User: What is the target, and where does the binder sit on it?

Target sequence: MSLNSLFEHIHQLPSVPAVVTELIASLDNDKISIHRVSTTIHKDPNLSLKLLRSANSVRYGMGRNVATIDDALLLLGFDRVRMLVIASGMVGLLKEVPGLDRQAFWHESFMVANLSRTIVRHSQLQDLVPETAFTCGILHHVGSALMHIGHPETMRRIDALVAEGAPRAELEADQFGYTFCEVGAELGRRWRFPEAICNALTYQGKPLESVPFSAYAAVVHLAIGLYHNIANGRREEHALGEMPRDVRRPLALDLLSLYEEILQVMRTDNELDVFLD

Starting binder sequence: SKSDEEVLEAIYKYFKGTDESSDIQAVFLKYLAFKEEVGVNFLDYEDEFLSMFTEEDKELYKNIVKPLIEQ

Predicted complex (target, then binder):
């Protein structure tokens, strides 16, 4: 079955809210004004409420609640608000997916996104944007959600085999001729996301195969490995020390400073969980 | 308690893939993992560990990693 057949079989592709598309497009250095972001958030009462809840979950000892979007932007900063809006918008697109635990699916997305952002913050490469890596992490397995919609019985059987230790990408390639990586990249193209994000989704499972090298694919690849190793009980230092050298070395990582921040990331409540209520 | 053979197999497991290029931070992270999971005095097996590295990397180990281990 072809990739195009999957998309033709799905009658209605979810639409990304315009503000989310604009914020994702702005990740490549285009300035977007704080005023424009505030205005767009004010037009969306559900997003405004979730943003205010996230702002009030952070204790700063100020003695009053954050009551306005402008106050939330000042408290959290623009980059953090951008990431929260992107996360909220993506969660809202995929509400009911056969065979997927919504909580587990998005929890992994949020953790991989935070780890991807953290990896970029400890890279010496000057052209990497932490919020782009975060967005790649949020999106990294969105193709799996679409495949569950299009092939619910087949994906249920694949999930059972993966739970027993079988390699998902090989099972999907054998069954369909494509994987969730290609599906996610095609979704990104249809949603008009930047090519850097679509390439990262394509190559996240095989980051050394991209030409030219996709640093964001390598970042997401490492973040996925870290998440799964640590979630399976590996110590953070062990998971970091075992990261594949040929994937991480082009990223010029400061592994010790990365280790120190990852301890905080893995032990702190994830503020993005507010979007799963 | 572990036998010498078990410790040497653990050293190989934790430090394989460390190559001639300088990757001292990864070496220190692998040492931290070794300390927590194997629980023996790594310095008793230092010579076997160093046999896996170039002379340049041995100098980096002695100057950077070993002082951290000895703390």
């Amino acid at each position: 079955m072809s990739l195009n057949s999957l998309f033709e079989h799905i009658h209605q592709l979810p639409s990304v809210p315009a503000v989310v598309t604009e914020l994702i497009a702005s990740l490549d250095n285009d300035k977007i004004s704080i005023h424009r972001v505030s205005t767009t958030i004010h037009k969306d009462p559900n997003l405004s409420l979730k943003l205010l809840r996230s702002a009030n979950s952070v204790r700063y000892g100020m003695g009053r609640n954050v009551a306005t979007i402008d106050d939330a932007l000042l408290l959290l900063g623009f980059d953090r608000v951008r990431m929260l809006v992107i996360a909220s918008g993506m969660v809202g697109l995929l509400k009911e997916v056969p065979g997927l635990d919504r909580q587990a699916f998005w929890h992994e997305s949020f953790m991989v996104a935070n780890l991807s952002r953290t990896i970029v913050r400890h890279s010496q490469l000057q052209d990497l944007v932490p919020e782009t890596a975060f967005t790649c992490g949020i999106l990294h397995h969105v193709g799996s959600a679409l495949m569950h919609i299009g092939h619910p019985e087949t994906m249920r059987r694949i999930d059972a085999l993966v739970a027993e230790g079988a390699p998902r990408a090989e099972l999907e390639a054998d069954q369909f001729g494509y994987t969730f990586c290609e599906v996610g990249a095609e979704l990104g193209r249809r949603w008009r996301f930047p090519e850097a994000i679509c390439n990262a989704l394509t190559y996240q499972g095989k980051p050394l195969e991209s030409v030219p090298f996709s640093a964001y694919a390598a970042v997401v690849h490492l973040a996925i490995g870290l998440y799964h190793n640590i979630a399976n009980g590996r110590r953070e230092e062990h998971a970091l020390g075992e990261m594949p050298r040929d994937v991480r070395r082009p990223l010029a990582l400061d592994l010790l400073s990365l280790y120190e921040e990852i301890l905080q990331v893995m032990r702190t409540d994830n503020e993005l969980d507010v979007f799963l209520d | 308690s572990k036998s010498d053979e078990e410790v040497l197999e653990a050293i190989y497991k934790y430090f394989k893939g460390t190559d001639e290029s300088s990757d001292i931070q990864a070496v220190f992270l692998k040492y931290l993992a070794f300390k927590e999971e194997v629980g023996v005095n790594f310095l008793d097996y230092e010579d076997e560990f160093l046999s896996m590295f170039t002379e340049e990397d041995k100098e980096l180990y002695k100057n950077i990693v070993k002082p951290l281990i000895e703390q």

Reply: The target is an HDOD domain-containing protein from Gammaproteobacteria. The site lies mainly on the helices and loops from target Arg235 to Glu260, and the 71-residue minibinder meets it chiefly through helix 2. Every structure and binding verdict here comes from computation, not from experiment.

User: Take each mutant against the parent, meaning the best design so far. What does L8K do? Binder Leu8, in helix 1, has no consistent contact with the target.

Reply: It comes out behind in the prediction, so the starting design remains the parent. The mutant cannot be placed reliably on the target, and no lost contact explains why.

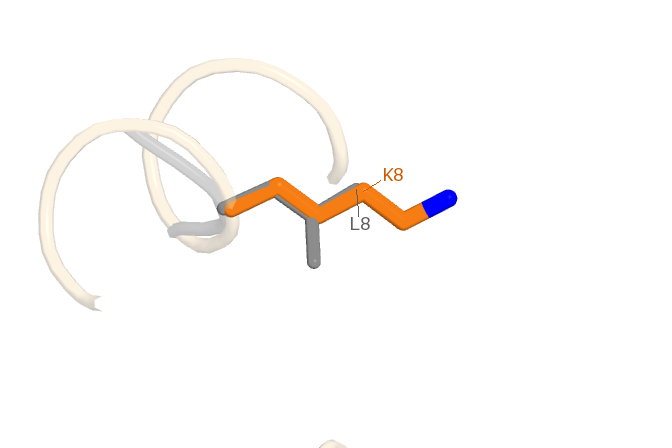
L8K is laid onto the parent's pose, with the old side chain gray and the new one orange; target residues, blue in close-ups, are too distant to appear. Only one of the repeated predictions is pictured each time, with dashes for its possible hydrogen bonds; the text follows the consensus of the predictions, so the two can differ.

User: What about A33N? Binder Ala33, in helix 2, rests against target His238.

Reply: This edit is expected to enhance affinity, and the mutant becomes the parent. Asn33 touches target Glu237 as well as His238, and the binder shifts. Its Leu8 and Ile11 now meet target Leu256, and its Tyr12 meets target Asp254. Binder Tyr14 leaves His238, and binder Gln25 loses a hydrogen bond to Asp254. The gain may owe more to this repositioning than to the amide itself.

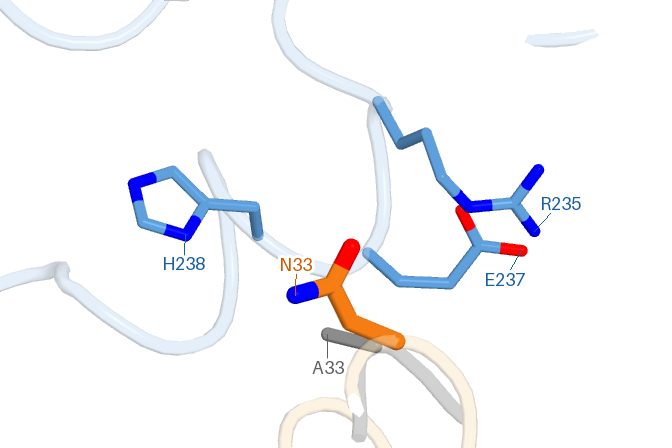
A33N is shown with target Arg235, Glu237 and His238.

User: Binder Gln25, in helix 2, lies against target Leu255 and Leu256 and hydrogen-bonds to their backbone. How does Q25I fare?

Reply: It is predicted to destabilize the complex severely and is dropped. No dependable binding position emerges. Isoleucine's side chain cannot form hydrogen bonds, so it probably leaves that stretch of target backbone without a partner, despite the hydrophobic surroundings.

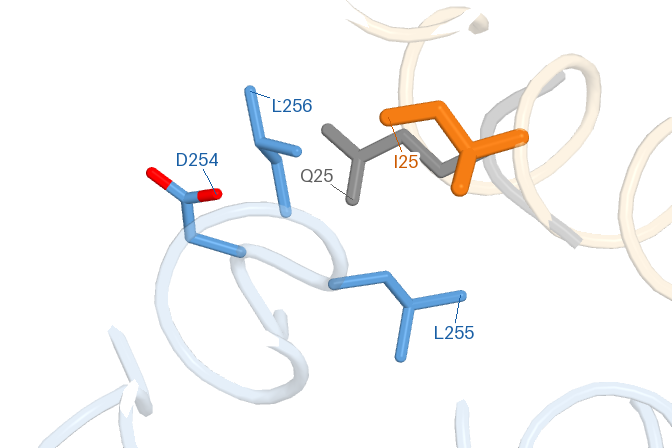
Q25I appears beside target Asp254, Leu255 and Leu256.

User: And K30S? Binder Lys30, also in helix 2, lies over target Gly241.

Reply: The mutant falls far behind in the prediction, so Lys30 stays. Its placement on the target is uncertain. Glycine leaves an open spot on a helix surface, which the long lysine chain may cover and serine may be too short to reach.

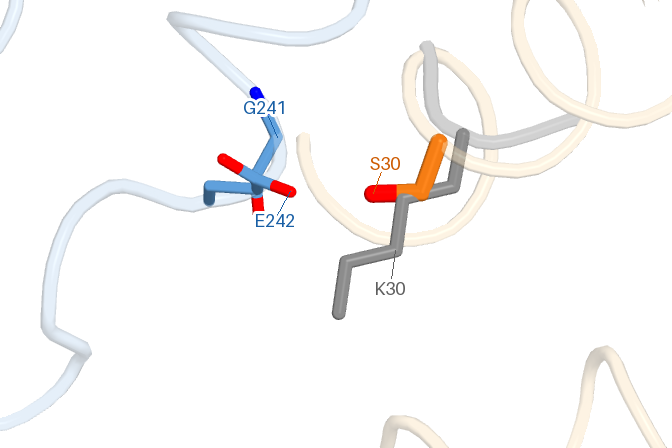
K30S is drawn with target Gly241 and Glu242.

User: Binder Ser22, in helix 2, hydrogen-bonds to target Arg248 through its backbone and side chain, and touches target Leu255. What happens with S22W?

Reply: It is expected to reduce affinity sharply, and the parent stands. The model finds no convincing arrangement for the mutant. The large, rigid indole ring probably cannot fit where serine sits.

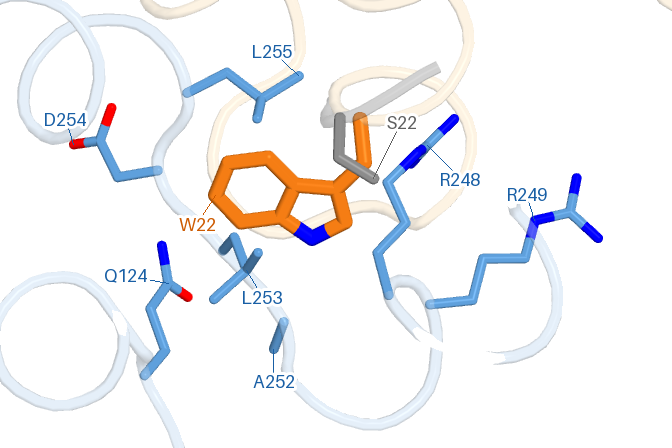
S22W is shown among target residues including Arg248, Arg249, Ala252, Leu253 and Leu255.

User: What if that same serine, next to target Arg248 and Leu255, takes the edit S22Q?

Reply: That is predicted to stabilize the complex, and Gln22 is carried forward. It hydrogen-bonds to the backbone of target Arg248 and Arg249 and lies against Arg248, Ala252 and Leu253. Binder Tyr12 gains a hydrogen bond to the backbone of target Ser257, while binder Asp23 and Leu29 lose contact with target Arg245 and Leu255, respectively. Glutamine likely suits this spot because it reaches farther than serine and bends where tryptophan cannot.

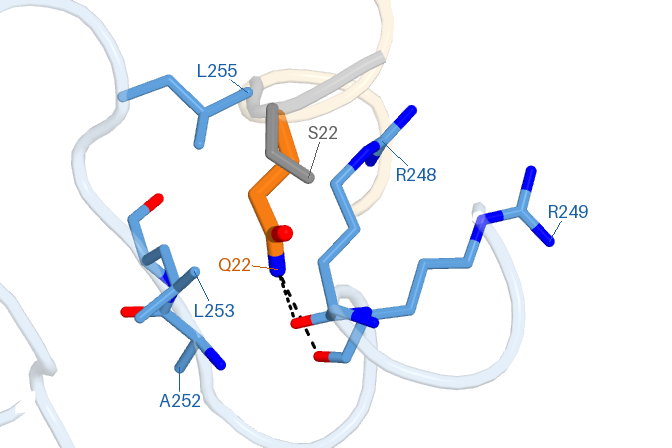
S22Q appears with target Arg248, Arg249, Ala252, Leu253 and Leu255.

User: Binder Ala26, in helix 2, only grazes target Gly241, Arg248 and Leu255. How does A26N do?

Reply: The prediction puts it far behind the parent, which keeps Ala26. The mutant has no trustworthy position on the target. Alanine's light contact may reflect a tight gap, where a larger polar side chain would push the helix away.

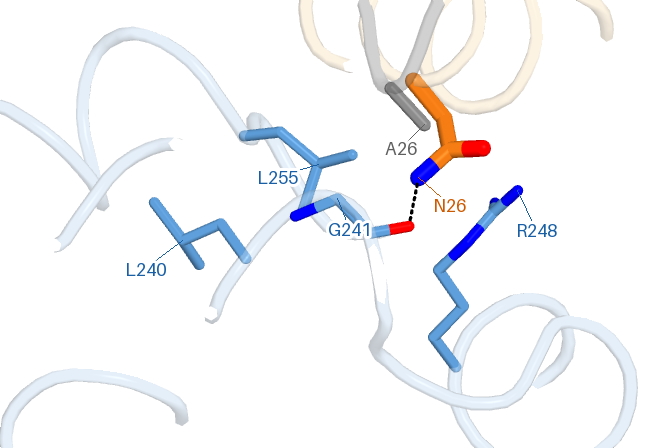
A26N is drawn with target Leu240, Gly241, Arg248 and Leu255.

User: What about S21F+T54D? Binder Ser21, in helix 2, has no persistent target contact, and binder Thr54, in a loop, hydrogen-bonds to target Arg245.

Reply: Together they are expected to enhance affinity greatly, and both enter the parent. Phe21 rests on target Asp254, and Asp54 forms a salt bridge with Arg245. Binder Gln22 and Leu29 pick up target Leu255, though Gln22 leaves target Ala252. Binder Gln25 trades its hydrogen bond to the backbone of target Leu256 for one to Asp254. Added packing and charge pairing could each help, but this mutant does not separate them.

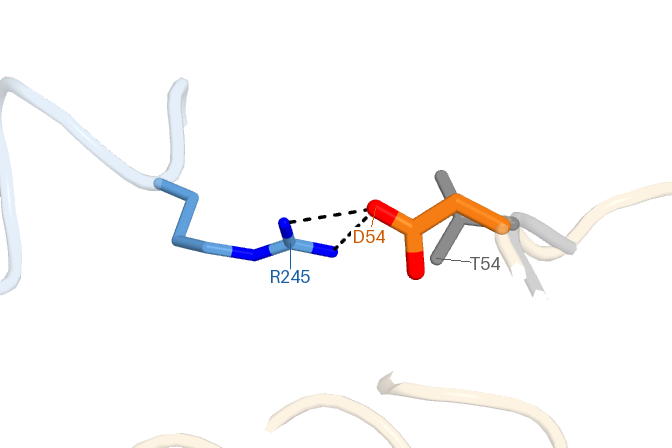
T54D is shown with target Arg245.

User: Neither binder Glu9, in helix 1, nor Glu20, in helix 2, keeps in contact with the target. What does E9K+E20D change?

Reply: Predicted affinity is about the same, so neither edit is kept. Lys9 and Asp20 also lack lasting target contacts, which probably explains why even a charge reversal matters little.

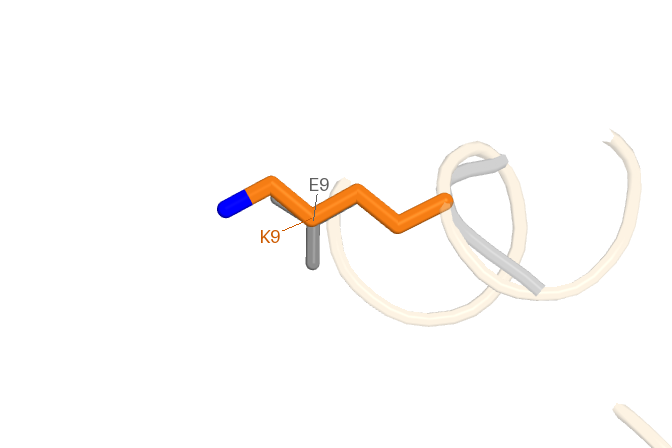
E9K is shown with no target residue near enough to draw.

User: Binder Asn33 sits against target Glu237 and His238. How does N33E compare?

Reply: It is predicted to destabilize the complex, and Asn33 remains. Glu33 hydrogen-bonds to His238 and still touches it, but loses contact with Glu237. Repulsion between the neighboring carboxylates may outweigh the new bond.

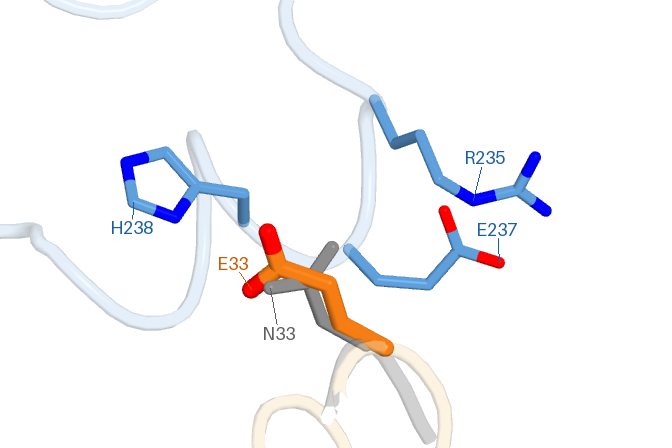
N33E appears beside target Arg235, Glu237 and His238.

User: And N33A, which removes the amide beside target Glu237 and His238 and restores the starting residue?

Reply: It comes out roughly level in the prediction, leaving the parent as it is. Ala33 now touches both Glu237 and His238. This suggests that the present interface does not depend on asparagine, despite its earlier benefit.

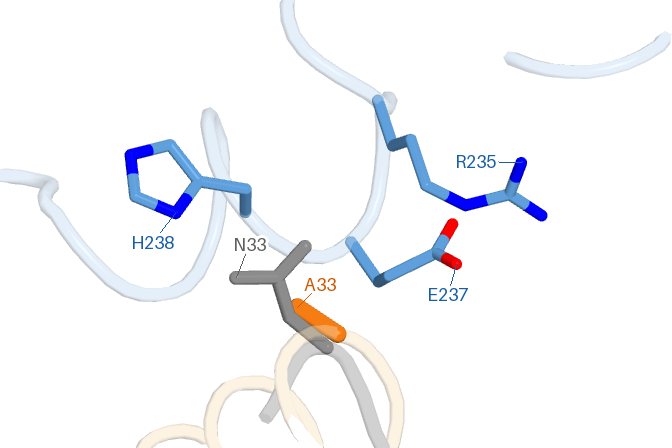
N33A is drawn with target Arg235, Glu237 and His238.

User: Binder Leu8 now leans on target Leu256. What does L8K do in this parent?

Reply: Here it is expected to enhance affinity, and Lys8 is kept. It retains the Leu256 contact and adds a salt bridge to target Glu260, while binder Gln25 loses its packing against target Asp254. The same edit comes out behind in the starting design, where position 8 has no steady partner. With helix 1 now against this part of the target, lysine can probably use both its hydrocarbon stem and its charged tip.

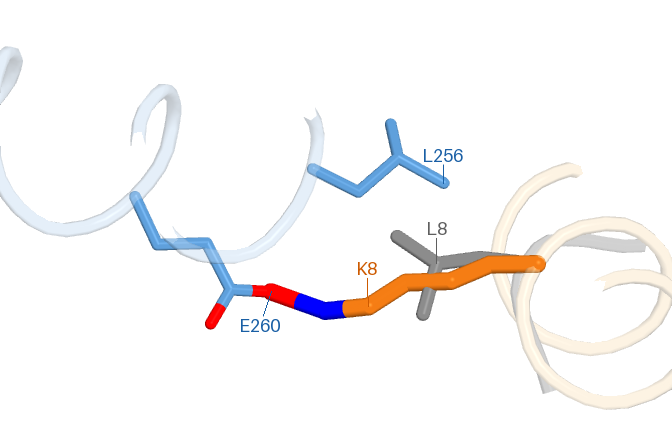
L8K is shown with target Leu256 and Glu260.

User: Binder Asp54 has that salt bridge to target Arg245. What follows from D54S?

Reply: The predicted stability of the complex hardly moves, and Asp54 stays. Ser54 hydrogen-bonds to Arg245, while binder Asn33 loses a hydrogen bond that it makes to target Arg235 in the parent. A neutral polar partner seems enough for Arg245. That hints that Phe21 matters more in S21F+T54D, although S21F is not tested alone.

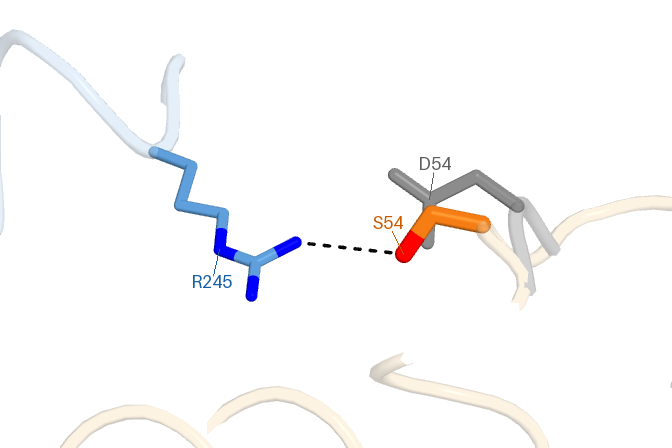
D54S appears with target Arg245.

User: How about K8F+L29S? Binder Lys8 contacts target Leu256 and Glu260, and binder Leu29, in helix 2, nestles among target Glu237, Leu240, Leu255, Leu256 and Tyr259.

Reply: The pair is predicted to destabilize the complex badly and is discarded. No reliable bound arrangement is found. Serine would leave a largely hydrophobic patch uncovered, and phenylalanine cannot form the Glu260 salt bridge. Either loss, or both, could be responsible.

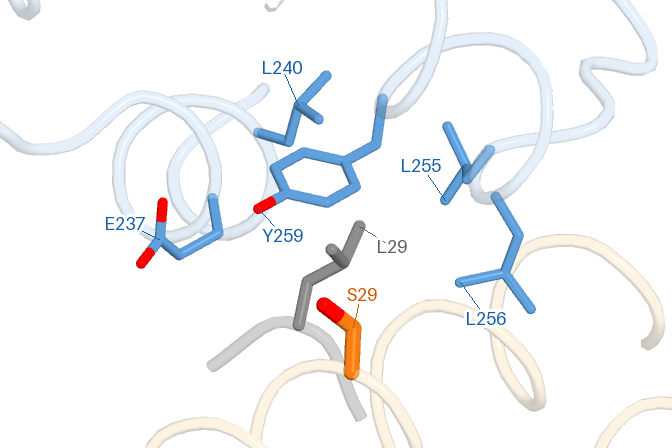
L29S is drawn among target Glu237, Leu240, Leu255, Leu256 and Tyr259.

User: In this parent, binder Asn33 hydrogen-bonds to target Arg235 besides touching Glu237 and His238. What does N33A do here?

Reply: Expected affinity is essentially unchanged, so the parent keeps Asn33. Ala33 holds the Glu237 and His238 contacts without the Arg235 hydrogen bond, which therefore seems to add little.

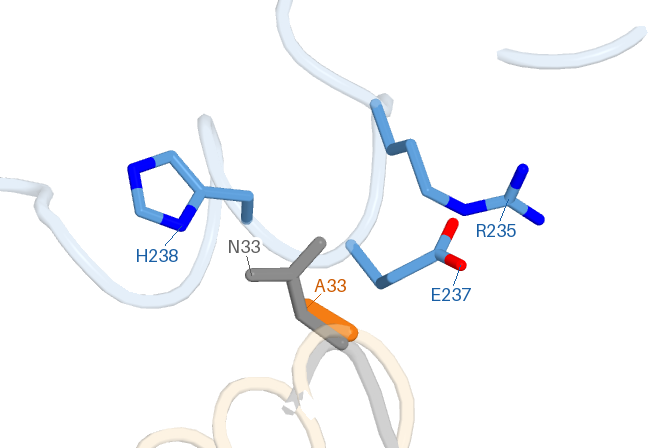
N33A is shown beside target Arg235, Glu237 and His238.

User: Which design ranks highest overall?

Reply: The one carrying L8K+S21F+S22Q+A33N+T54D. It comes out far ahead of the start in the prediction, and its interface is modelled with confidence.

Its sequence is: SKSDEEVKEAIYKYFKGTDEFQDIQAVFLKYLNFKEEVGVNFLDYEDEFLSMFDEEDKELYKNIVKPLIEQ

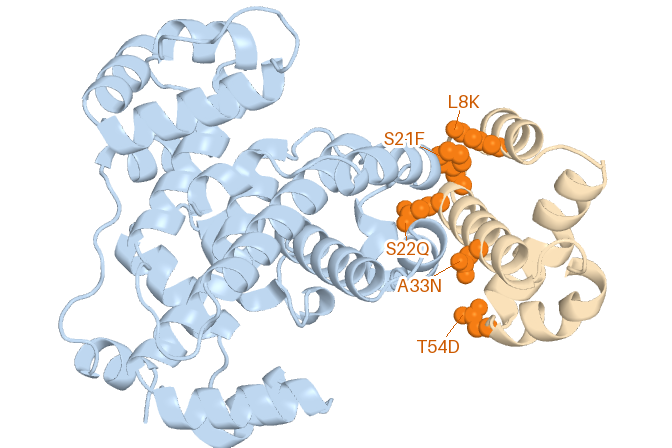
The whole final complex is shown with the target pale blue, the binder pale orange and the side chains that differ from the start as orange spheres.

User: So what does this target want from a binder?

Reply: The predictions favor a helix 2 that combines hydrophobic packing with hydrogen bonds to the target backbone. Binder Leu29 covers the patch around target Leu240, Leu255, Leu256 and Tyr259, with binder Phe28 and Tyr12 also on Leu256. Glutamines at binder positions 22 and 25 supply backbone hydrogen bonds, while position 26 favors a small side chain and position 30 a long one. Binder Phe21 adds packing on target Asp254, though its own contribution is inferred.

Around that core, the predictions favor complementary charged or polar groups. Binder Asp23, Asp54, Glu56 and Asp57 face the cluster of target Arg245, Arg248 and Arg249, with serine serving about as well at 54. Lysine at binder position 8 pairs with target Glu260, apparently only once helix 1 is close enough, and position 33 accepts asparagine or alanine in the later designs.

The binder changes to avoid, by these predictions, are a bulky ring at 22, isoleucine at 25, asparagine at 26, serine at 30, an acid at 33 beside target Glu237, and the combination K8F+L29S.